The target is a GxxExxY protein from Bacteroidota. Its binding site is a patch of helices and neighbouring loops that mixes nonpolar and charged side chains.

Target sequence: MNNTDRNRIIAQIESMMNQIWEKLGEGLPLATYRECLIFELRSAMLSFRENVVIPVTYKYFKPENQLKVDLLIENEIPVEIEMESSEAHRKMMAVLRHSGKPIGLLITLQVKPVRFILNKITYPQKIR

The binder is a 124-residue nanobody, starting from: QVQLQESGGGLVQAGGSLRLSCTVSGRTFSSYALGWFRQAAGKGREFVAAMSSFDGSPYHTDSVKGRFTISKDSAKNTMYLQMNSLKPEDTAVYYCAHRQLVYIGGKDPIILNWGQGTQVTVSS

Predicted structure:
């Protein structure tokens, strides 16, 4: 998959999140918005996996505590839905770094004002 | 233009099986996302199953998991839905669908092209 296709899919997910927010409004559990996104993904025939483990290896050793991401869309695009925090961006960067995926979508629920912030996160790819 | 034709619907008793077929014409079969949706009387059209356009792996809605199997025959440009252990709540018109990604001036709508549908009726 090329980056043009990744960006097209991300734009669709962003549109889905905007529609979910417009129809449901604020005050629901974060899990409810995630379930609605999954409904939209299925309705658009975008495949996905949930709660995907991103393998982390230190030298020859694989720790038992591993990195996880909420959704992996079309086996190419990590998507995370969580509360706004300074850790959210760093976690997505780690997901991209360890998965080798160049682009991910971080969806965070901001508290003041209450809204979703949709951040496309890129990780520099090694030249070679 | 993609054209989709479903077949294989009918009347079956609960616990029975049916296999639906969707023949695709107008474009090469291997390059597109294909799936099945269904619409029960008085309800919206809901996702049933599809094949990933990335790796061809199948995925299903939870209510049919373990009972329905999606597959394809690229030589015949045909997708199948094998439906086993049918229940009365599976009664619906079943539609074959083709997903298309469209980019028009900064908009990226997902376009689904539909077949005509085939009726599946599961009697108790």
């Amino acid at each position: 998959m090329n980056n043009t296709d990744r960006n097209r899919i991300i734009a669709q997910i962003e549109s889905m999140m905007n529609q979910i927010w417009e129809k449901l409004g604020e005050g629901l559990p974060l899990a409810t918005y995630r379930e609605c996104l999954i409904f939209e993904l299925r309705s658009a025939m975008l495949s996905f996996r949930e709660n995907v483990v991103i393998p982390v290896t230190y030298k020859y050793f694989k720790p038992e505590n591993q990195l996880k991401v909420d959704l992996l869309i079309e086996n190419e695009i990590p998507v995370e839905i969580e509360m706004e925090s300074s850790e959210a961006h760093r976690k997505m960067m780690a997901v991209l770094r360890h998965s080798g995926k160049p682009i991910g979508l971080l969806i965070t629920l901001q508290v003041k004002p209450v809204r979703f912030i949709l951040n496309k996160i890129t990780y520099p790819q090694k030249i070679r | 233009q993609v054209q989709l034709q479903e077949s294989g619907g009918g009347l079956v008793q609960a616990g029975g099986s049916l296999r639906l077929s969707c023949t695709v014409s107008g474009r090469t079969f291997s390059s597109y996302a294909l799936g099945w949706f269904r619409q029960a009387a008085g309800k919206g059209r809901e996702f049933v199953a599809a094949m990933s356009s990335f790796d061809g792996s199948p995925y299903h809605t939870d209510s049919v998991k373990g009972r329905f199997t999606i597959s394809k025959d690229s030589a015949k440009n045909t997708m199948y839905l094998q439906m086993n252990s049918l229940k009365p709540e599976d009664t619906a018109v079943y539609y074959c669908a083709h997903r298309q990604l469209v980019y028009i001036g900064g908009k990226d709508p997902i376009i689904l092209n539909w077949g005509q549908g085939t009726q599946v009726t599961v009697s108790s």

Numbering is sequential along each chain, with no antibody scheme. All structures and outcomes here come from computation, not experiment.

In the starting model, binder F37, A50, Y59 and R99 surround target M45. Binder D62 forms a salt bridge with target R42, and binder R99 another with target E74. Each trial mutates the incumbent, the best binder so far.

Trial 1. Under G35F+F54N+Y59Q, predicted affinity falls sharply. The variant cannot be placed reliably, so only the old contacts offer clues. Binder Y59, in CDR2, lies along target M45, L46 and S47 and hydrogen-bonds to the M45 backbone, while binder F54 rests on target N75. Losing both rings may strip away packing, and a phenyl group at CDR1 position 35 may crowd target M45.

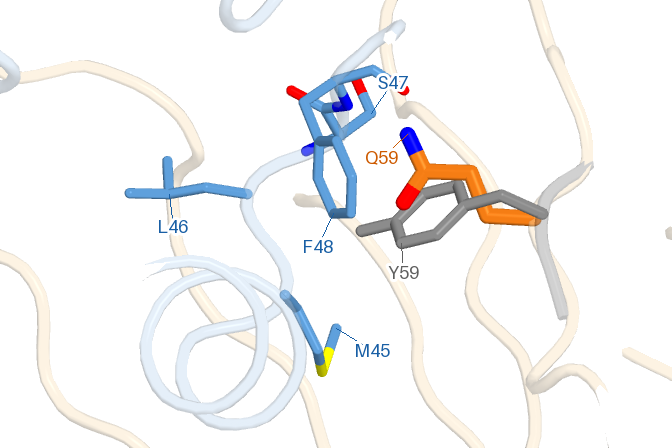
Y59Q laid onto the earlier pose, with the old side chain gray, the new one orange and target M45, L46, S47 and F48 blue. In every panel, a dashed line is a polar contact in that particular model; the text follows the consensus of the predictions, so the two can differ.

Trial 2. For S52G+S53R+Y103A, the prediction is no real effect, and the incumbent stays. CDR2 position 53 gives up its hydrogen bond to target E74, and CDR3 position 103 loses most of its contact with target R8. Neither interaction appears essential.

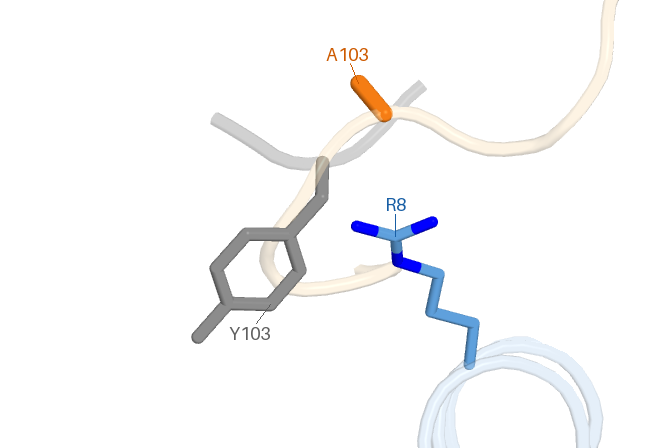
Y103A beside target R8.

Trial 3. The computed read on F54L+R99L+Y103F is probably a large loss in affinity. No dependable complex emerges. Binder R99, in CDR3, pairs with target E74 and hydrogen-bonds to the target M45 backbone, and leucine can do neither. That makes R99L a plausible cause, though it is not isolated.

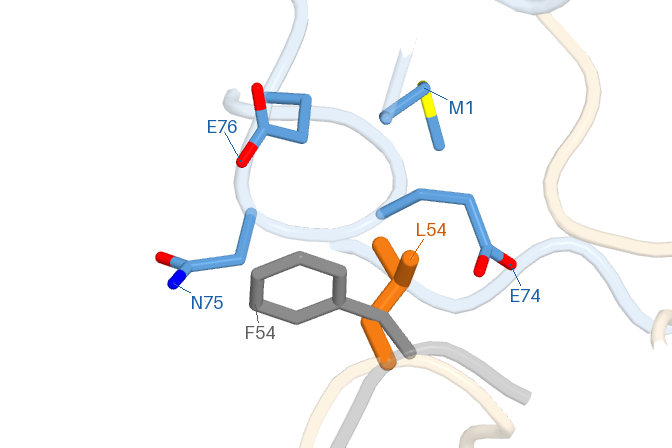
F54L laid onto the earlier pose, near target M1, E74, N75 and E76.

Trial 4. With S53L+R99G, the binder's modelled hold loosens greatly. Its placement becomes uncertain. Both mutations remove polar partners of target E74, and glycine also removes the arginine's contacts with target M45. Since trial 2 tolerates replacing binder S53, suspicion falls mainly on R99G.

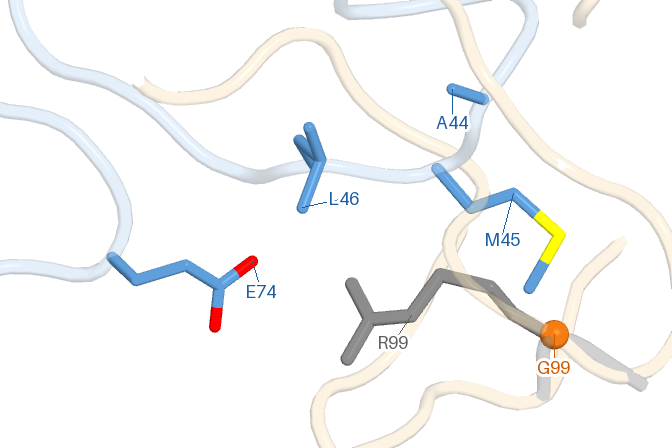
R99G laid onto the earlier pose, with target A44, M45, L46 and E74.

Trial 5. L112Y, placed in the incumbent, seems strongly unfavorable to predicted binding. Binder L112, in CDR3, only grazes target S43, A44 and M45, yet the tyrosine variant finds no convincing bound arrangement. Its greater length, or a hydroxyl buried without a partner, may suit this spot poorly.

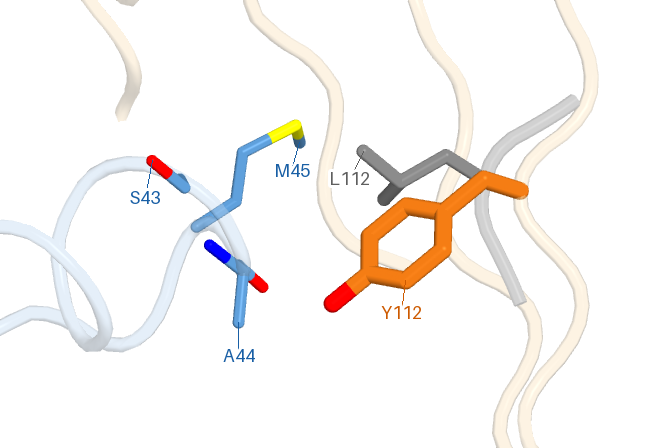
L112Y laid onto the earlier pose, facing target S43, A44 and M45.

Trial 6. Against the incumbent, L34I likely wins on predicted binding, and it is carried forward. This CDR1 residue makes only glancing contact with target M45 before and after, but binder A33 and A97 now close against that methionine. The β-branched side chain may act indirectly, adjusting how its neighbours sit.

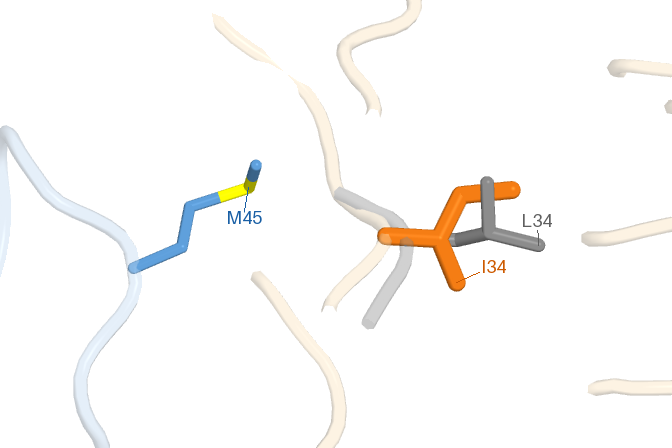
L34I near target M45.

Trial 7. Under L112F, computed affinity goes down. In the new incumbent, binder L112 sits against target M45, and phenylalanine keeps that contact while also reaching target A44. The contacts do not explain the loss, a reminder that touching more of the target need not help.

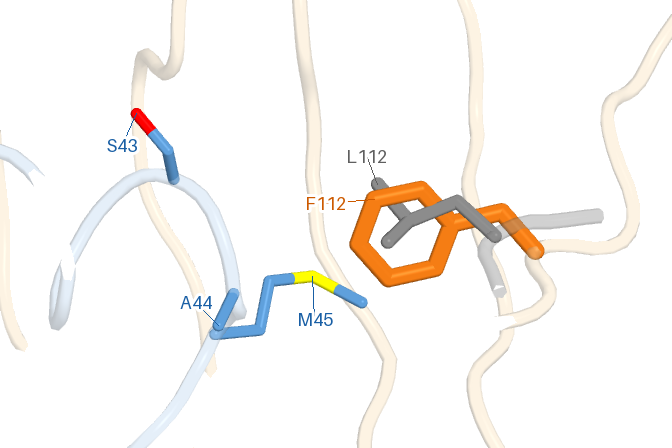
L112F with target S43, A44 and M45.

Trial 8. For P109I, the prediction is unfavorable. Neither residue at this CDR3 position contacts the target consistently. Elsewhere, binder F54 gains target I9, but binder A33 and A97 lose target M45, and binder R99 loses a hydrogen bond to the target A44 backbone. Proline restricts the backbone, so replacing it may reshape the loop.

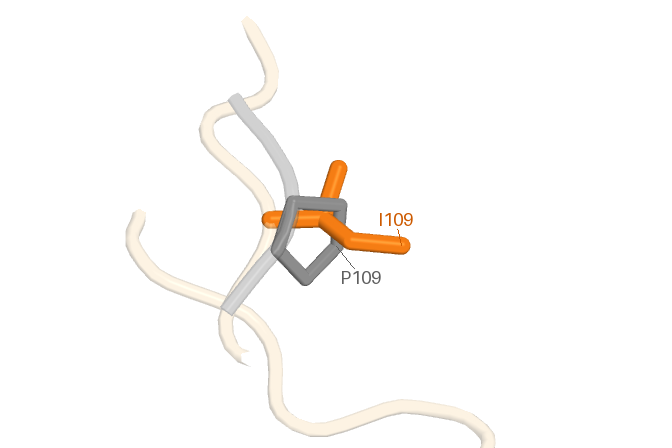
P109I, with no target residue near enough to draw.

Trial 9. The modelled read on L101V is probably a large loss in affinity. Binder L101, in CDR3, leans on target I9, whereas the shorter valine makes no lasting contact. The binder shifts, and its A33, A50 and A97 all come away from target M45. Reach at position 101 may help seat the wider interface.

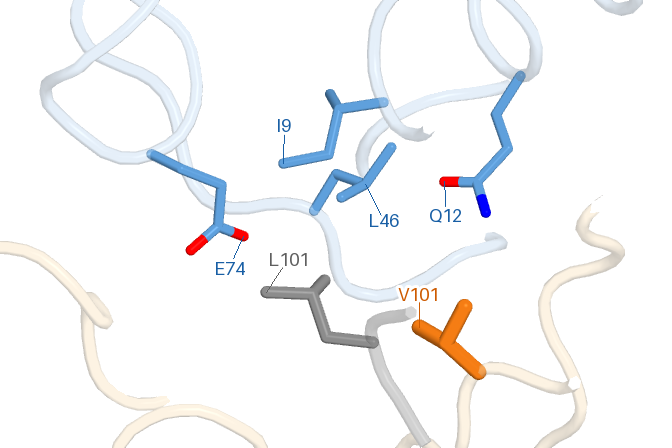
L101V with target I9, Q12, L46 and E74.

Trial 10. With L101F+Y103V+G106T, the predicted hold loosens. Position 101 trades its packing against target I9 for a light brush with target D5 and R8. Position 103 loses a backbone hydrogen bond to target R8, and position 106 has no steady contact either way. CDR3 appears less engaged with this helix, though no single mutation can be blamed.

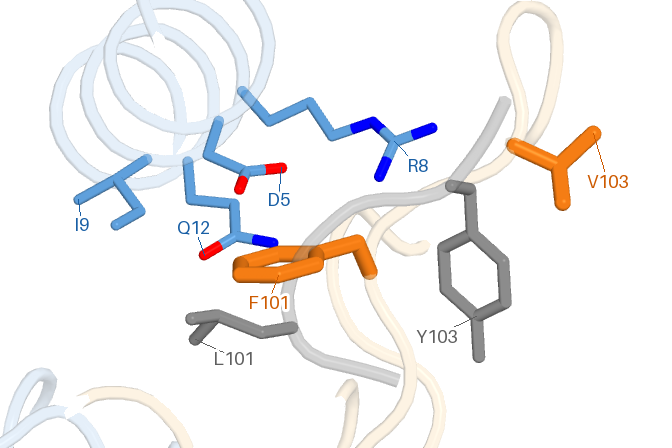
L101F+Y103V by target D5, R8, I9 and Q12, with the old binder laid onto the new pose.

Trial 11. L101F+P109I+L112F seems favorable to predicted binding, and all three join L34I in the incumbent. Binder F101 lies against target R8 and Q12, where leucine met target I9. Binder I109 skims target Q12, and binder F112 covers target A44 as well as M45. Binder F54 gains target D5 and I9, while binder A50 and A97 lose target M45 and binder I110 loses target A44.

P109I and L112F each lose alone, and L101F loses in other company. Their joint success suggests that CDR3 settles differently when all three are present.

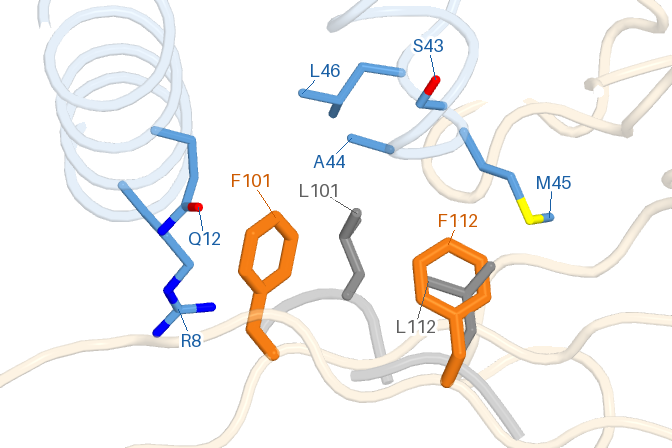
L101F+L112F by target R8, Q12, A44 and M45, with the old binder laid onto the new pose.

Trial 12. Against the incumbent, F54Y+I110L+F112D likely loses heavily on modelled binding. There is no trustworthy pose to inspect. Aspartate puts a charge where binder F112 covers nonpolar target A44 and M45, which is plausibly costly. The other mutations are milder, but could disturb binder F54's contacts with target M1, D5, I9 and E74, or binder I110's with target Q12.

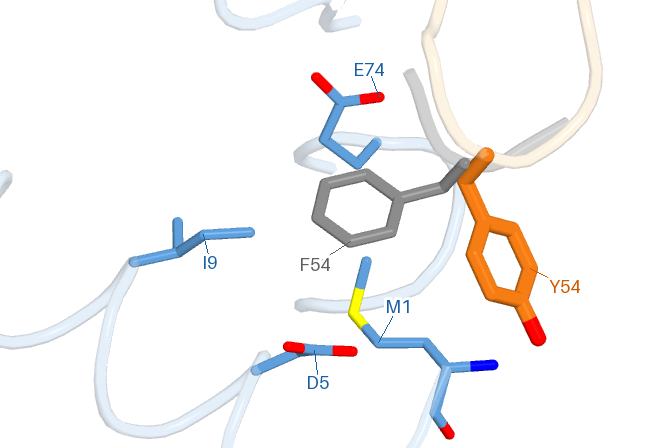
F54Y laid onto the earlier pose, among target M1, D5, I9 and E74.

Trial 13. Under S52G+R99A, expected affinity drops steeply. The model no longer settles on a bound position. In the incumbent, binder S52 hydrogen-bonds to target E74, and binder R99 to the backbone of target A44 and M45. Neither replacement has a side chain that can do this. S52G is tolerated in trial 2, albeit in an earlier background, which again points toward the arginine.

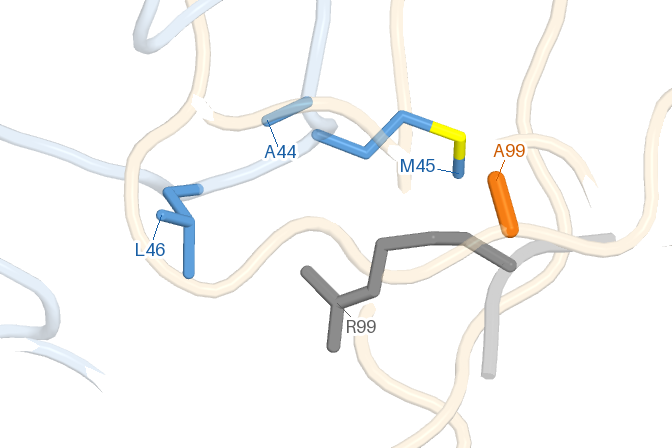
R99A laid onto the earlier pose, beside target A44, M45 and L46.

Trial 14. With I34V+F54L+I110M, the computed hold is about unchanged, and the incumbent stays. Binder V34 remains at the fringe of target M45, and L54 gives up the ring's broad packing for faint contact with target E74, N75 and E76. Binder S52 loses its bond to target E74, and binder R99 its packing on target M45. In return, binder M110 adds target A44, and binder A50 and A97 regain target M45. These changes may cancel out.

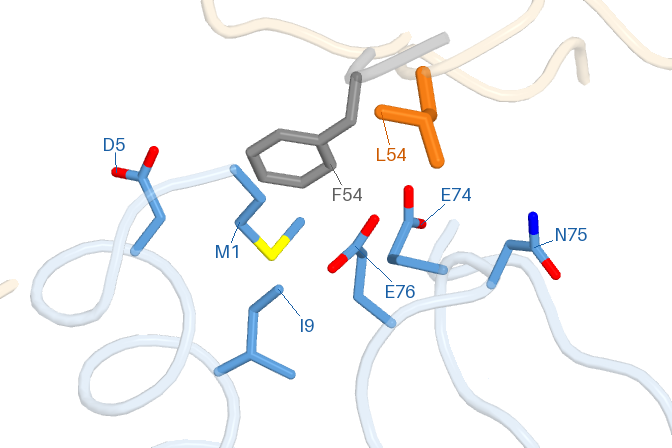
F54L with target M1, D5, I9, E74, N75 and E76.

Trial 15. The read on F54T+Y59F is probably a gain in predicted affinity, and both are kept. Binder T54 lets go of target D5 and I9 but still meets target M1 and E74, adding a hydrogen bond to E74 that a phenyl ring cannot make. Binder F59 loses the hydrogen bond to the target M45 backbone yet stays against M45, L46 and S47, and binder A50 returns to target M45. The ring at 59 thus seems to matter more than its hydroxyl, though the gain belongs to the pair.

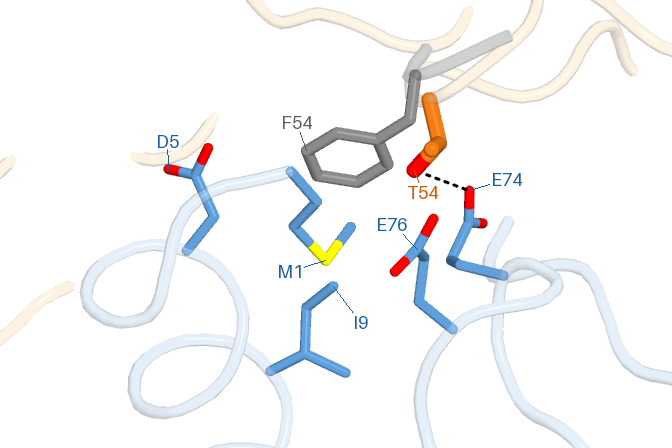
F54T with target M1, D5, I9, E74 and E76.

Trial 16. With F101Q, the modelled hold loosens, and the incumbent stays. Glutamine hydrogen-bonds to target Q12 but gives up the ring's packing on target R8 and Q12. Binder R99 gains a bond to target Q12 and contact with target A44, while losing its bond to the target M45 backbone. Binder D108 loses a backbone bond to target Q12, and binder F112 leaves target A44. The new polar contacts apparently do not repay these losses.

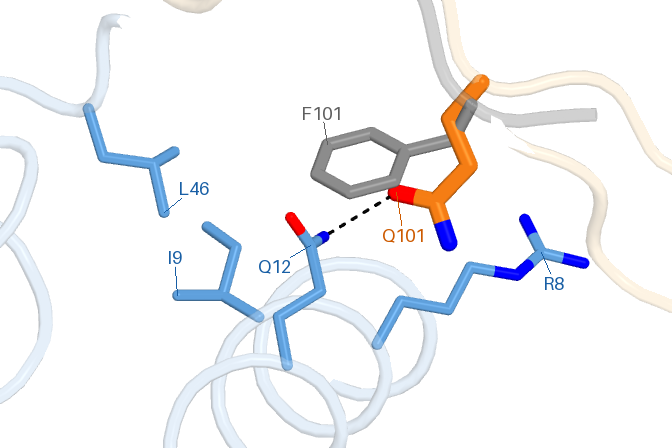
F101Q with target R8, I9, Q12 and L46.

The best design overall comes from trial 15 and carries L34I+F54T+Y59F+L101F+P109I+L112F. It is predicted to bind far better than the start, with a confidently modelled interface.

Final sequence: QVQLQESGGGLVQAGGSLRLSCTVSGRTFSSYAIGWFRQAAGKGREFVAAMSSTDGSPFHTDSVKGRFTISKDSAKNTMYLQMNSLKPEDTAVYYCAHRQFVYIGGKDIIIFNWGQGTQVTVSS

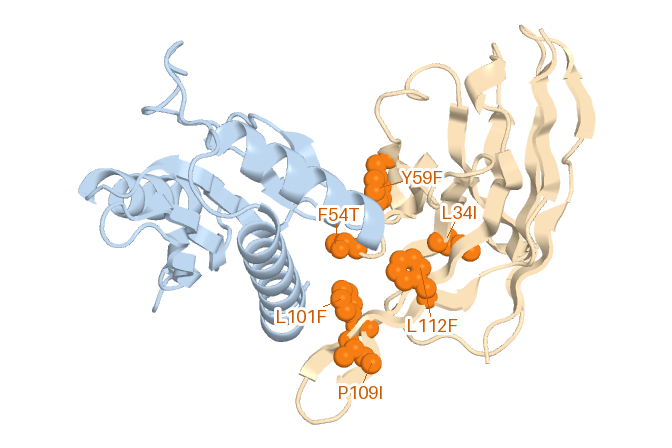
The final complex, with the target pale blue, the binder pale orange and side chains that differ from the start as orange spheres.

The predictions favor a nonpolar enclosure for target M45, built from binder A33, F37, F47, A50, F59 and F112, with I34 apparently helping indirectly. Polar partners surround it: binder R99 for the backbone of target A44 and M45, the small hydroxyl residues S52 and T54 for target E74, and the acidic D62 and D108 for target R42 and R8, respectively. Binder position 101 does best with a hydrophobic side chain large enough to reach the helix bearing target R8, I9 and Q12, which binder I110 also touches.

The predictions argue against replacing binder R99, since every variant lacking it fares far worse, although each carries other mutations too. They also disfavor valine or glutamine at 101, tyrosine at 112, and probably aspartate there. Binder F101, I109 and F112 are favored as a set, so they are best carried together.